# Design review: a minibinder against inosine 5'-monophosphate dehydrogenase

The target is inosine 5'-monophosphate dehydrogenase from Myxococcota, an enzyme of guanine nucleotide synthesis. The sequence used may be one domain of it.

Target sequence: MSIPVFPLVSEVMTNKVFAVGPDTSLETAARLLAQKRVSGAPVVDDGGEVIGVVSASDIVDPDRERGGELGNAHYYSLESGYADEFGDPSVRREGTVREVMTPTVLSIGPSDSIVEAGRMMVSKGVHRLLVVDEQLMLAGIISVTDIVRGFVQAPGLEPS

Starting binder, 74 residues: MREEIADLVRLLRSIGVKDQEDADSAILHFLLYRNGQITLREVAELLYRKFPRSFRDVGRIIRRIEEMLERRAQ

A model of the two together, with the target as the first chain:
């Protein structure tokens, strides 16, 4: 029996992901996001466990819709407003990343196939996922482009 | 497969898909459809939402893409 074999998430993902700690001050987090030219970052604790995500929008206006998935959507979407405007963010109210972060993580495992990651992106309407192992450690990030590349390289997708 | 994706990109741009992220999303949907992971209805729903066109136009676009994929797969 011939079954298509798709690459694992770990085989196409990006290994290096900028992350912040939950006790990082909002001023420091905003500066780091600006330096890295990213709209947000995963939040990892001292043990390396992924505990949430934070976006530049969360930092700039922490009192906006905190109960929605907007922060998750911003980080997981390339259409984040702060990703389109780079510059030094203004000084924000005092506090830490933990106080404004979204504690919900959209993730896939490194041993899952790119098909499962693709189905989750389609289902959730997002263009990237965090890659998190069974110990909740951040292993990477995978994007739609990574998945498309993985399909191109999969042996089971070749014409017969 | 690389040639199939290149053909898809060219087709998507010819029908007005300008944003690279929209193109990548469309390509992902068609690859999942080709591999039996999602239905044709799900592909049509993407095309209708992302690229507001008539239902008849969406059908024509889907048929053209299927024909391109079929010729490449031989």
């Amino acid at each position: 029996m011939s079954i298509p074999v798709f690459p694992l998430v770990s085989e196409v993902m990006t290994n290096k992901v900028f992350a912040v700690g939950p006790d990082t001050s909002l001023e420091t987090a905003a500066r780091l996001l600006a330096q890295k030219r990213v709209s947000g970052a995963p939040v990892v604790d001292d043990g390396g466990e992924v505990i949430g995500v934070v976006s530049a929008s969360d930092i700039v206006d922490p009192d906006r819709e905190r109960g929605g998935e907007l922060g998750n959507a911003h980080y997981y979407s390339l259409e984040s407003g702060y990703a389109d405007e780079f510059g030094d963010p203004s000084v924000r109210r005092e506090g830490t990343v933990r106080e404004v972060m979204t504690p919900t993580v959209l993730s896939i495992g490194p041993s899952d196939s790119i098909v499962e990651a693709g189905r989750m992106m389609v289902s959730k309407g997002v263009h990237r996922l965090l890659v998190v192992d069974e110990q909740l450690m951040l292993a990477g990030i995978i994007s739609v482009t990574d998945i498309v590349r993985g399909f191109v390289q999969a042996p089971g997708l070749e014409p017969s | 497969m690389r040639e199939e994706i290149a053909d898809l990109v060219r087709l998507l741009r010819s029908i007005g898909v300008k944003d690279q992220e929209d193109a990548d999303s469309a390509i992902l949907h068609f690859l999942l459809y080709r591999n039996g992971q999602i239905t044709l209805r799900e592909v049509a729903e993407l095309l209708y939402r992302k690229f507001p066109r008539s239902f008849r136009d969406v059908g024509r676009i889907i048929r053209r893409i299927e024909e391109m994929l079929e010729r490449r797969a031989q």

The site is mostly helical, spanning target V115 to V122 and V144 to Q153, with loops contributing residues such as F6, L78 and H127. The binder meets it chiefly through helix 2. All structures and binding outcomes here come from computation, and none has been measured. Each step mutates the running best, initially the starting binder, and is compared with it.

## The N-terminus and the middle of helix 2

Step 1, M1I, seems to leave predicted affinity about intact. Binder M1 rests against target L157, whereas I1 meets target F151 and E158 and forms a backbone hydrogen bond to E158. The exchange brings no clear advantage, and M1 stays.

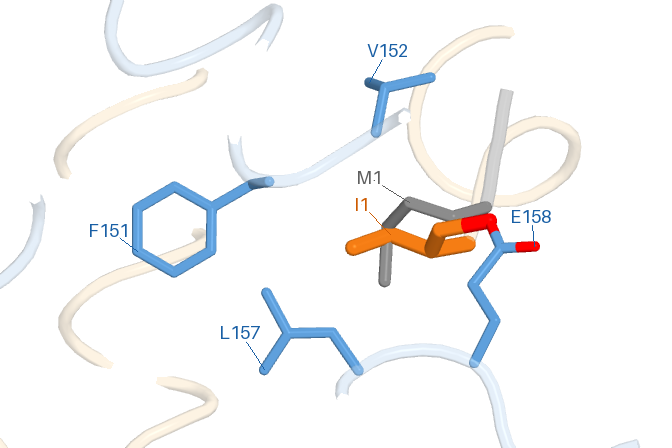
M1I near target F151, L157 and E158, with the old side chain gray, the new one orange and target residues blue. Dashes in these pictures mark polar contacts in a single prediction; only those that persist from model to model count as bonds in the text.

Under S25T, step 2, the interface is predicted to become stronger. Both side chains only graze target H127 and V144 from helix 2, so local contacts do not explain the gain. The binder shifts, however, and its R2 reaches target P159; threonine's extra methyl may alter how the helix sits. S25T is carried forward.

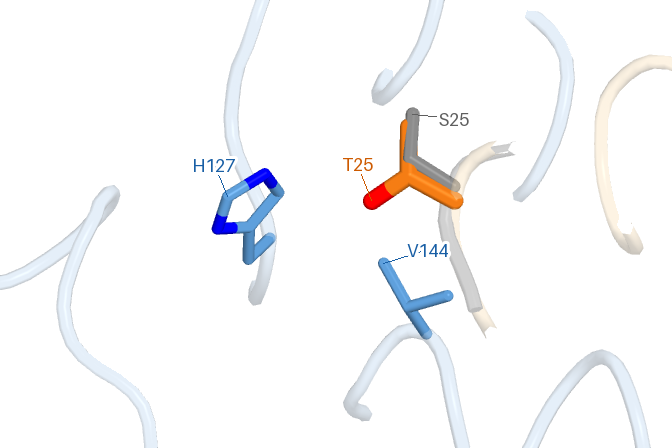
S25T beside target H127 and V144.

## The end of helix 2 and the following loop

Given Q37R/T39S/G59D in step 3, the model would expect diminished binding. Binder Q37 lies against target V115 and R119, with a backbone hydrogen bond to R119. R37 keeps both neighbours but loses the bond and brings like charges together, while binder R2 leaves target P159. Binder positions 39 and 59 have no lasting target contact, so repulsion is a plausible but unisolated cause. The set is dropped.

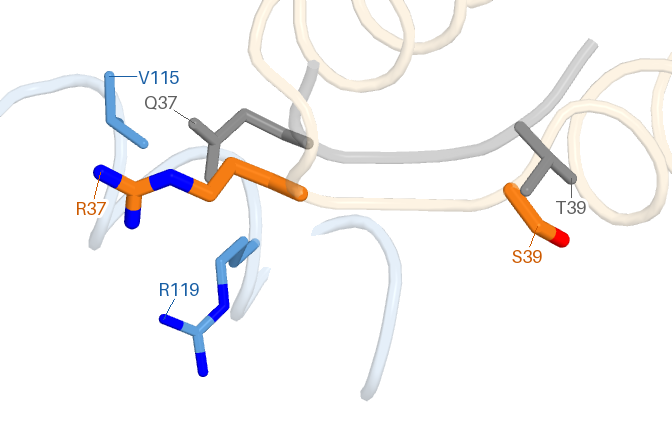
Q37R and T39S with target V115 and R119.

Computed for M1N/L32V/I38W, step 4: much weaker binding, with no reliable placement of the binder. Beforehand, binder L32 covers target G118, R119 and V122, M1 brushes target E158, and I38 has no steady partner. A shorter, beta-branched valine might cover that patch poorly, but the three effects cannot be separated. None is kept.

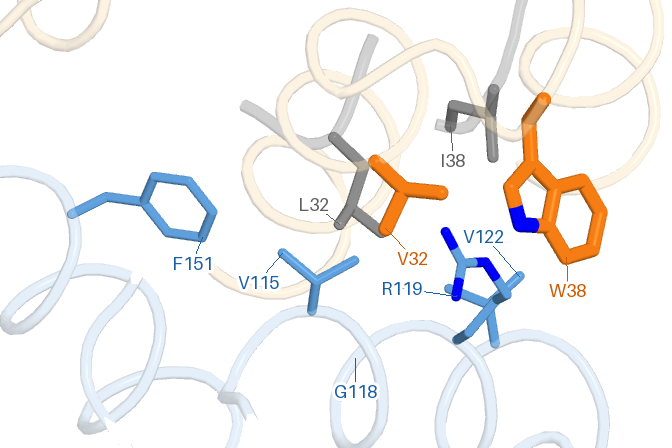
L32V and I38W with target G118, R119 and V122.

Step 5, M1L/R2L/Q37W, seems to diminish predicted affinity sharply. It replaces binder M1, lightly touching target E158, binder R2, against target P159, and binder Q37, against target V115 and R119. Tryptophan may be too bulky for the loop position, but the modelled complex is too uncertain to show new contacts. The running best stands.

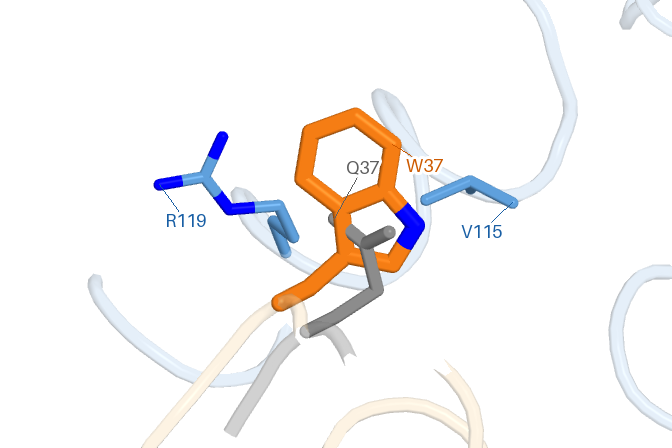
Q37W beside target V115 and R119.

## The centre and start of helix 2

Under L28I, step 6, the modelled interface becomes weaker. Binder L28 bridges the two target helices through G118, V122 and V144. I28 touches only one, at V144, I147 and V148. The binder shifts, its L32 loses target V122, and its N-terminal region trades target P159 for V152 and L157. Leucine's shape probably reaches better into the space beside the glycine, and L28 stays.

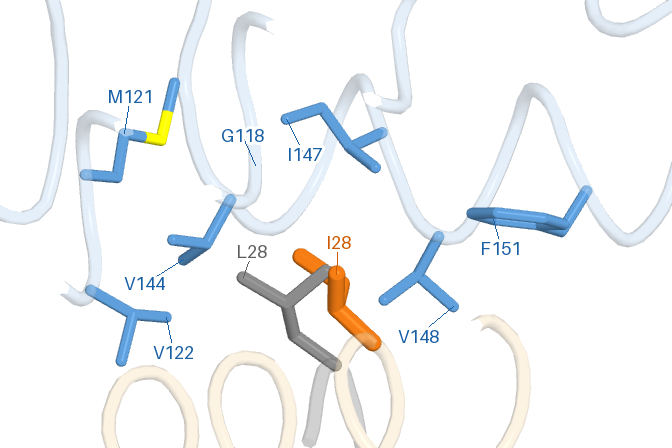
L28I among target G118, V122, V144, I147 and V148.

Given D24Q/L28F/H29F in step 7, the model would expect greatly diminished binding. The original binder residues supply a hydrogen bond from D24 to target T145, the L28 bridge, and contact between H29 and target V122. No dependable arrangement emerges for the variant. Phenylalanine may crowd the centre, though any of the mutations could contribute, and all are discarded.

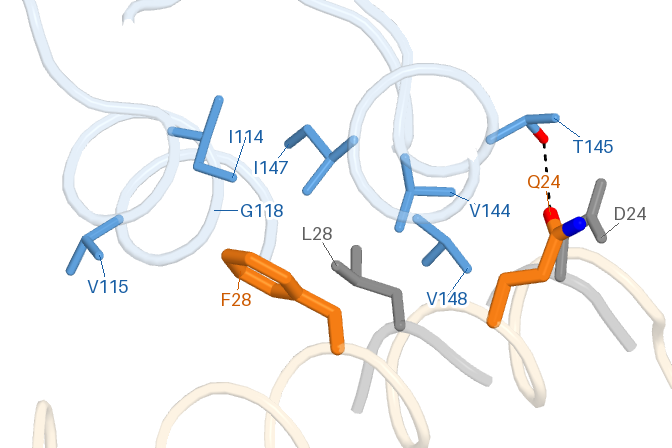
L28F and D24Q with target G118, V144 and T145.

Computed for E3Y/E21N/N35R, step 8: weaker binding. Binder E21 sits near the like-charged target E79 but also contacts and hydrogen bonds to target H127. N21 sheds the charge yet only skims target L78, H127, V144 and T145, perhaps giving up more than it gains. Binder position 35 still meets target F6, and position 3 stays off the interface. Binder M1 gains target L157 as R2 loses target P159. No mutation is isolated, and none is kept.

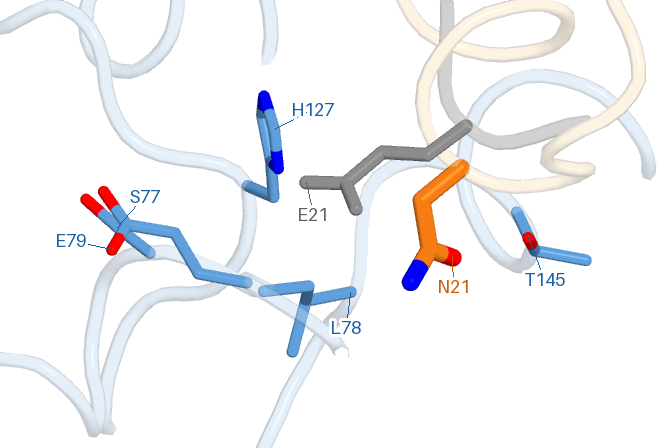
E21N near target L78, E79, H127 and T145.

Step 9, E3D/E21L/L28Y, seems to reduce predicted affinity severely, leaving the binder's placement unresolved. Binder E3 has no steady contact to lose, but E21's bond to target H127 and the L28 bridge are both at stake. A large, polar-tipped tyrosine plausibly fits badly against target G118, so this rejected set says little about L21 itself.

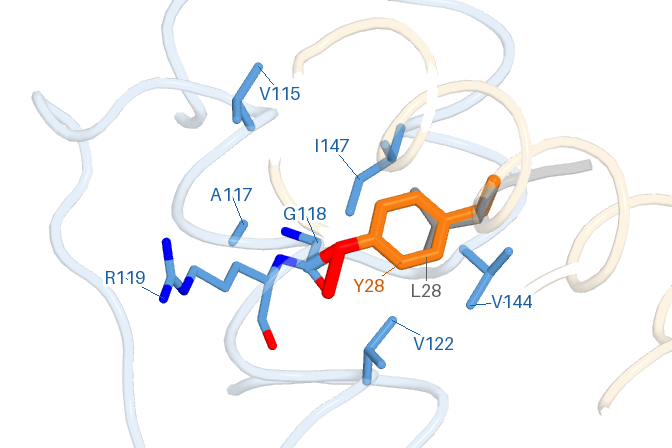
L28Y among target G118, V122, V144 and I147.

Under E21I, step 10, the interface is expected to become stronger. Binder I21 settles against target H127 and V144, although the hydrogen bond to H127 goes, as does binder R2's contact with target P159. Isoleucine probably helps by removing repulsion from target E79 while supplying nonpolar contact that asparagine does not. E21I joins the running best.

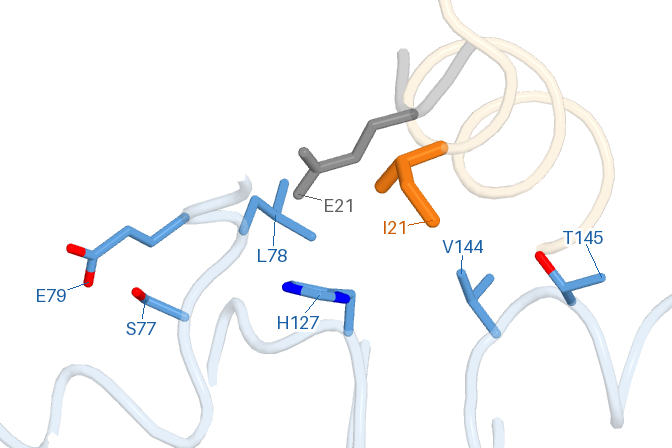
E21I with target E79, H127 and V144.

## The patch around target F6 and F151

Given N35I in step 11, the model would expect essentially unaltered binding. Binder N35, at the end of helix 2, touches target F6, and I35 adds target V115 and F151. Isoleucine looks chemically suited to this nonpolar patch, but the wider contact yields no clear gain alone, and N35 stays.

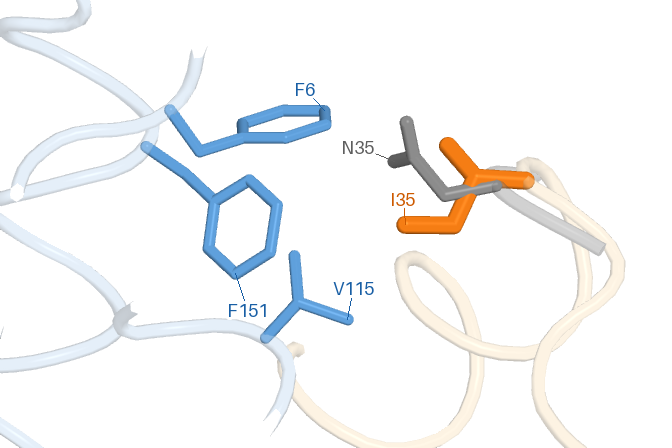
N35I beside target F6, V115 and F151.

Computed for L31W/K50S, step 12: much weaker binding. Binder L31 leans on target F151, while W31 also reaches target F6, I114 and V115, and binder I5 gains target F151 and V152. Binder position 50, in helix 3, stays out of contact. The added contacts do not explain the loss; tryptophan may strain the fit, or K50S may affect the binder's fold. Both are dropped.

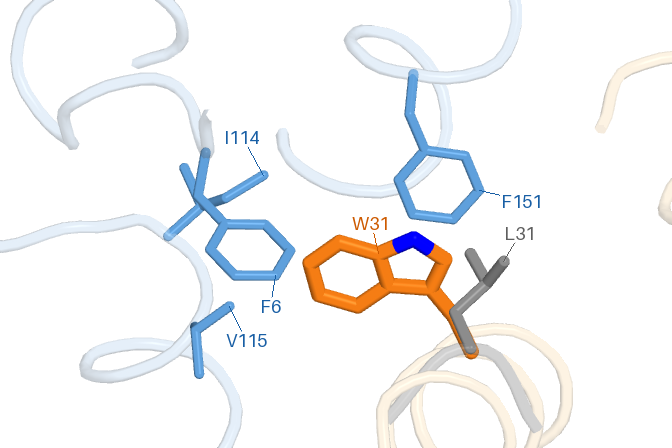
L31W among target F6, I114, V115 and F151.

Step 13, L31I, seems to leave predicted affinity much as it is. Either side chain rests on target F151, suggesting that this position tolerates altered branching better than binder position 28 does. The running best is unchanged.

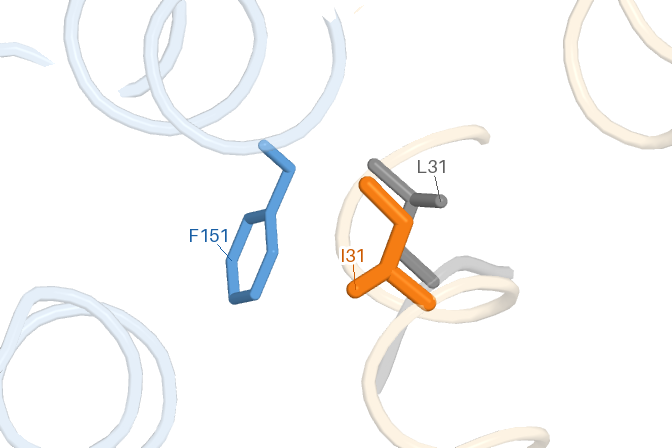
L31I beside target F151.

Under L31I/N35I/L46W, step 14, the computed interface becomes stronger. Binder I31 retains target F151, and I35 again extends from target F6 to V115 and F151. Binder position 46, in helix 3, has no steady target contact before or after. Since each isoleucine is neutral alone, the gain may reflect their pairing, an indirect effect of W46, or both. All three are carried forward.

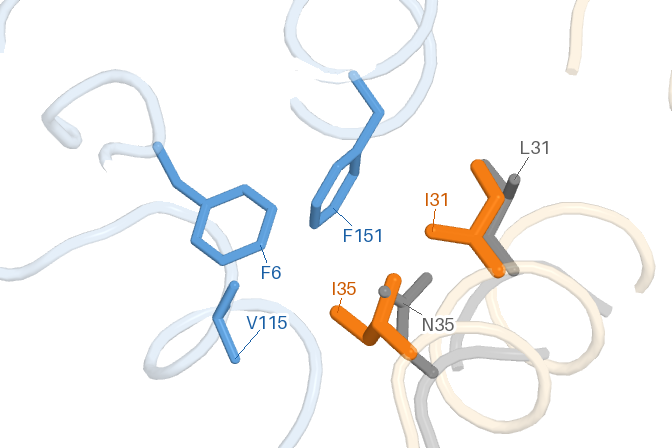
N35I and L31I with target F6, V115 and F151.

## The rim around binder position 34

Given R34N/Q37V in step 15, the model would expect roughly unaltered binding. Binder position 34 does not steadily engage the target in either form, and V37 keeps glutamine's contacts with target V115 and R119. Binder T25 gains target H127 while binder L32 loses target R119 and V122, changes that may offset each other. Neither mutation is kept.

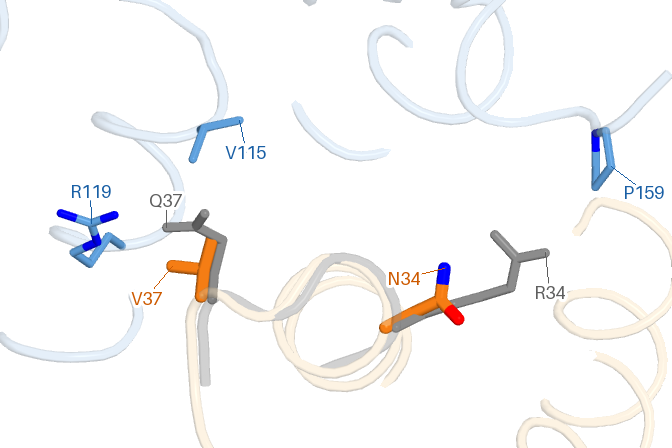
Q37V and R34N with target V115, R119 and P159.

Computed for R34Y/R60D, step 16: tighter binding. Neither binder position, in helices 2 and 4 respectively, holds a lasting target contact before or after. Binder M1 gains target F151 and binder L32 loses target G118, which hardly explains the result. Reduced positive charge or altered packing within the binder may contribute. Both mutations are retained.

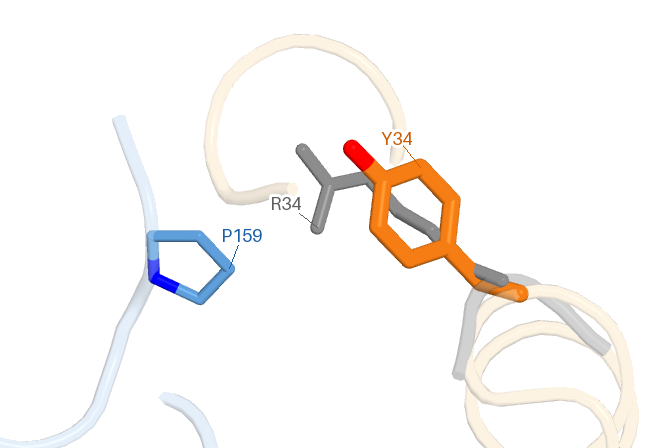
R34Y with target P159.

## The whole interface

The overall best design carries E21I/S25T/L31I/R34Y/N35I/L46W/R60D. It is predicted to bind far better than the start, and its interface is modelled with confidence.

Final sequence: MREEIADLVRLLRSIGVKDQIDADTAILHFILYYIGQITLREVAEWLYRKFPRSFRDVGDIIRRIEEMLERRAQ

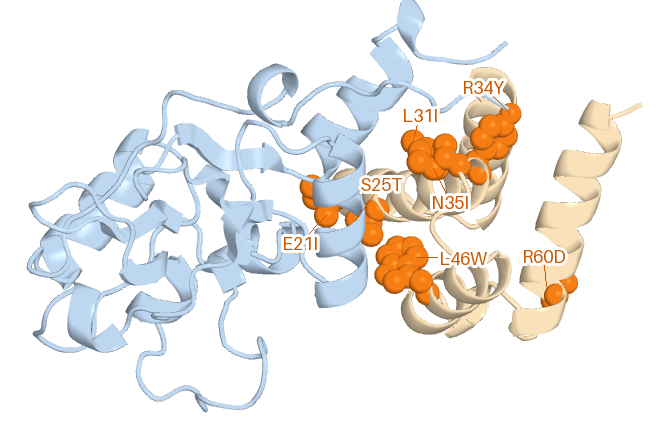
The final complex, with the target pale blue, the binder pale orange and side chains that differ from the start as orange spheres.

The predictions favor a helix presenting medium-sized aliphatic side chains to this site. Binder L28 is central, contacting target G118, M121, V122 and V144, and even isoleucine substitutes poorly. Around it, binder I27 meets target V148, H29 meets target V122, and L32 covers target R119 and V122.

At one end, the predictions favor binder I21 against target L78, H127 and V144, with T25 beside target H127. At the other, binder position 31 accepts leucine or isoleucine against target F151, and I35 fits target F6 and V115. Polar contacts remain from binder D24 to target T145 and from binder Q37 to target R119, although valine appears tolerated at 37. Binder W46, Y34 and D60 belong to favorable combinations but have no established individual role.

The predictions argue against an acid at binder position 21, near target E79. More tentatively, because the evidence comes from combined mutations, they argue against aromatics at binder position 28, tryptophan at 31 or 37, valine at 32, and a positive charge at 37 beside target R119.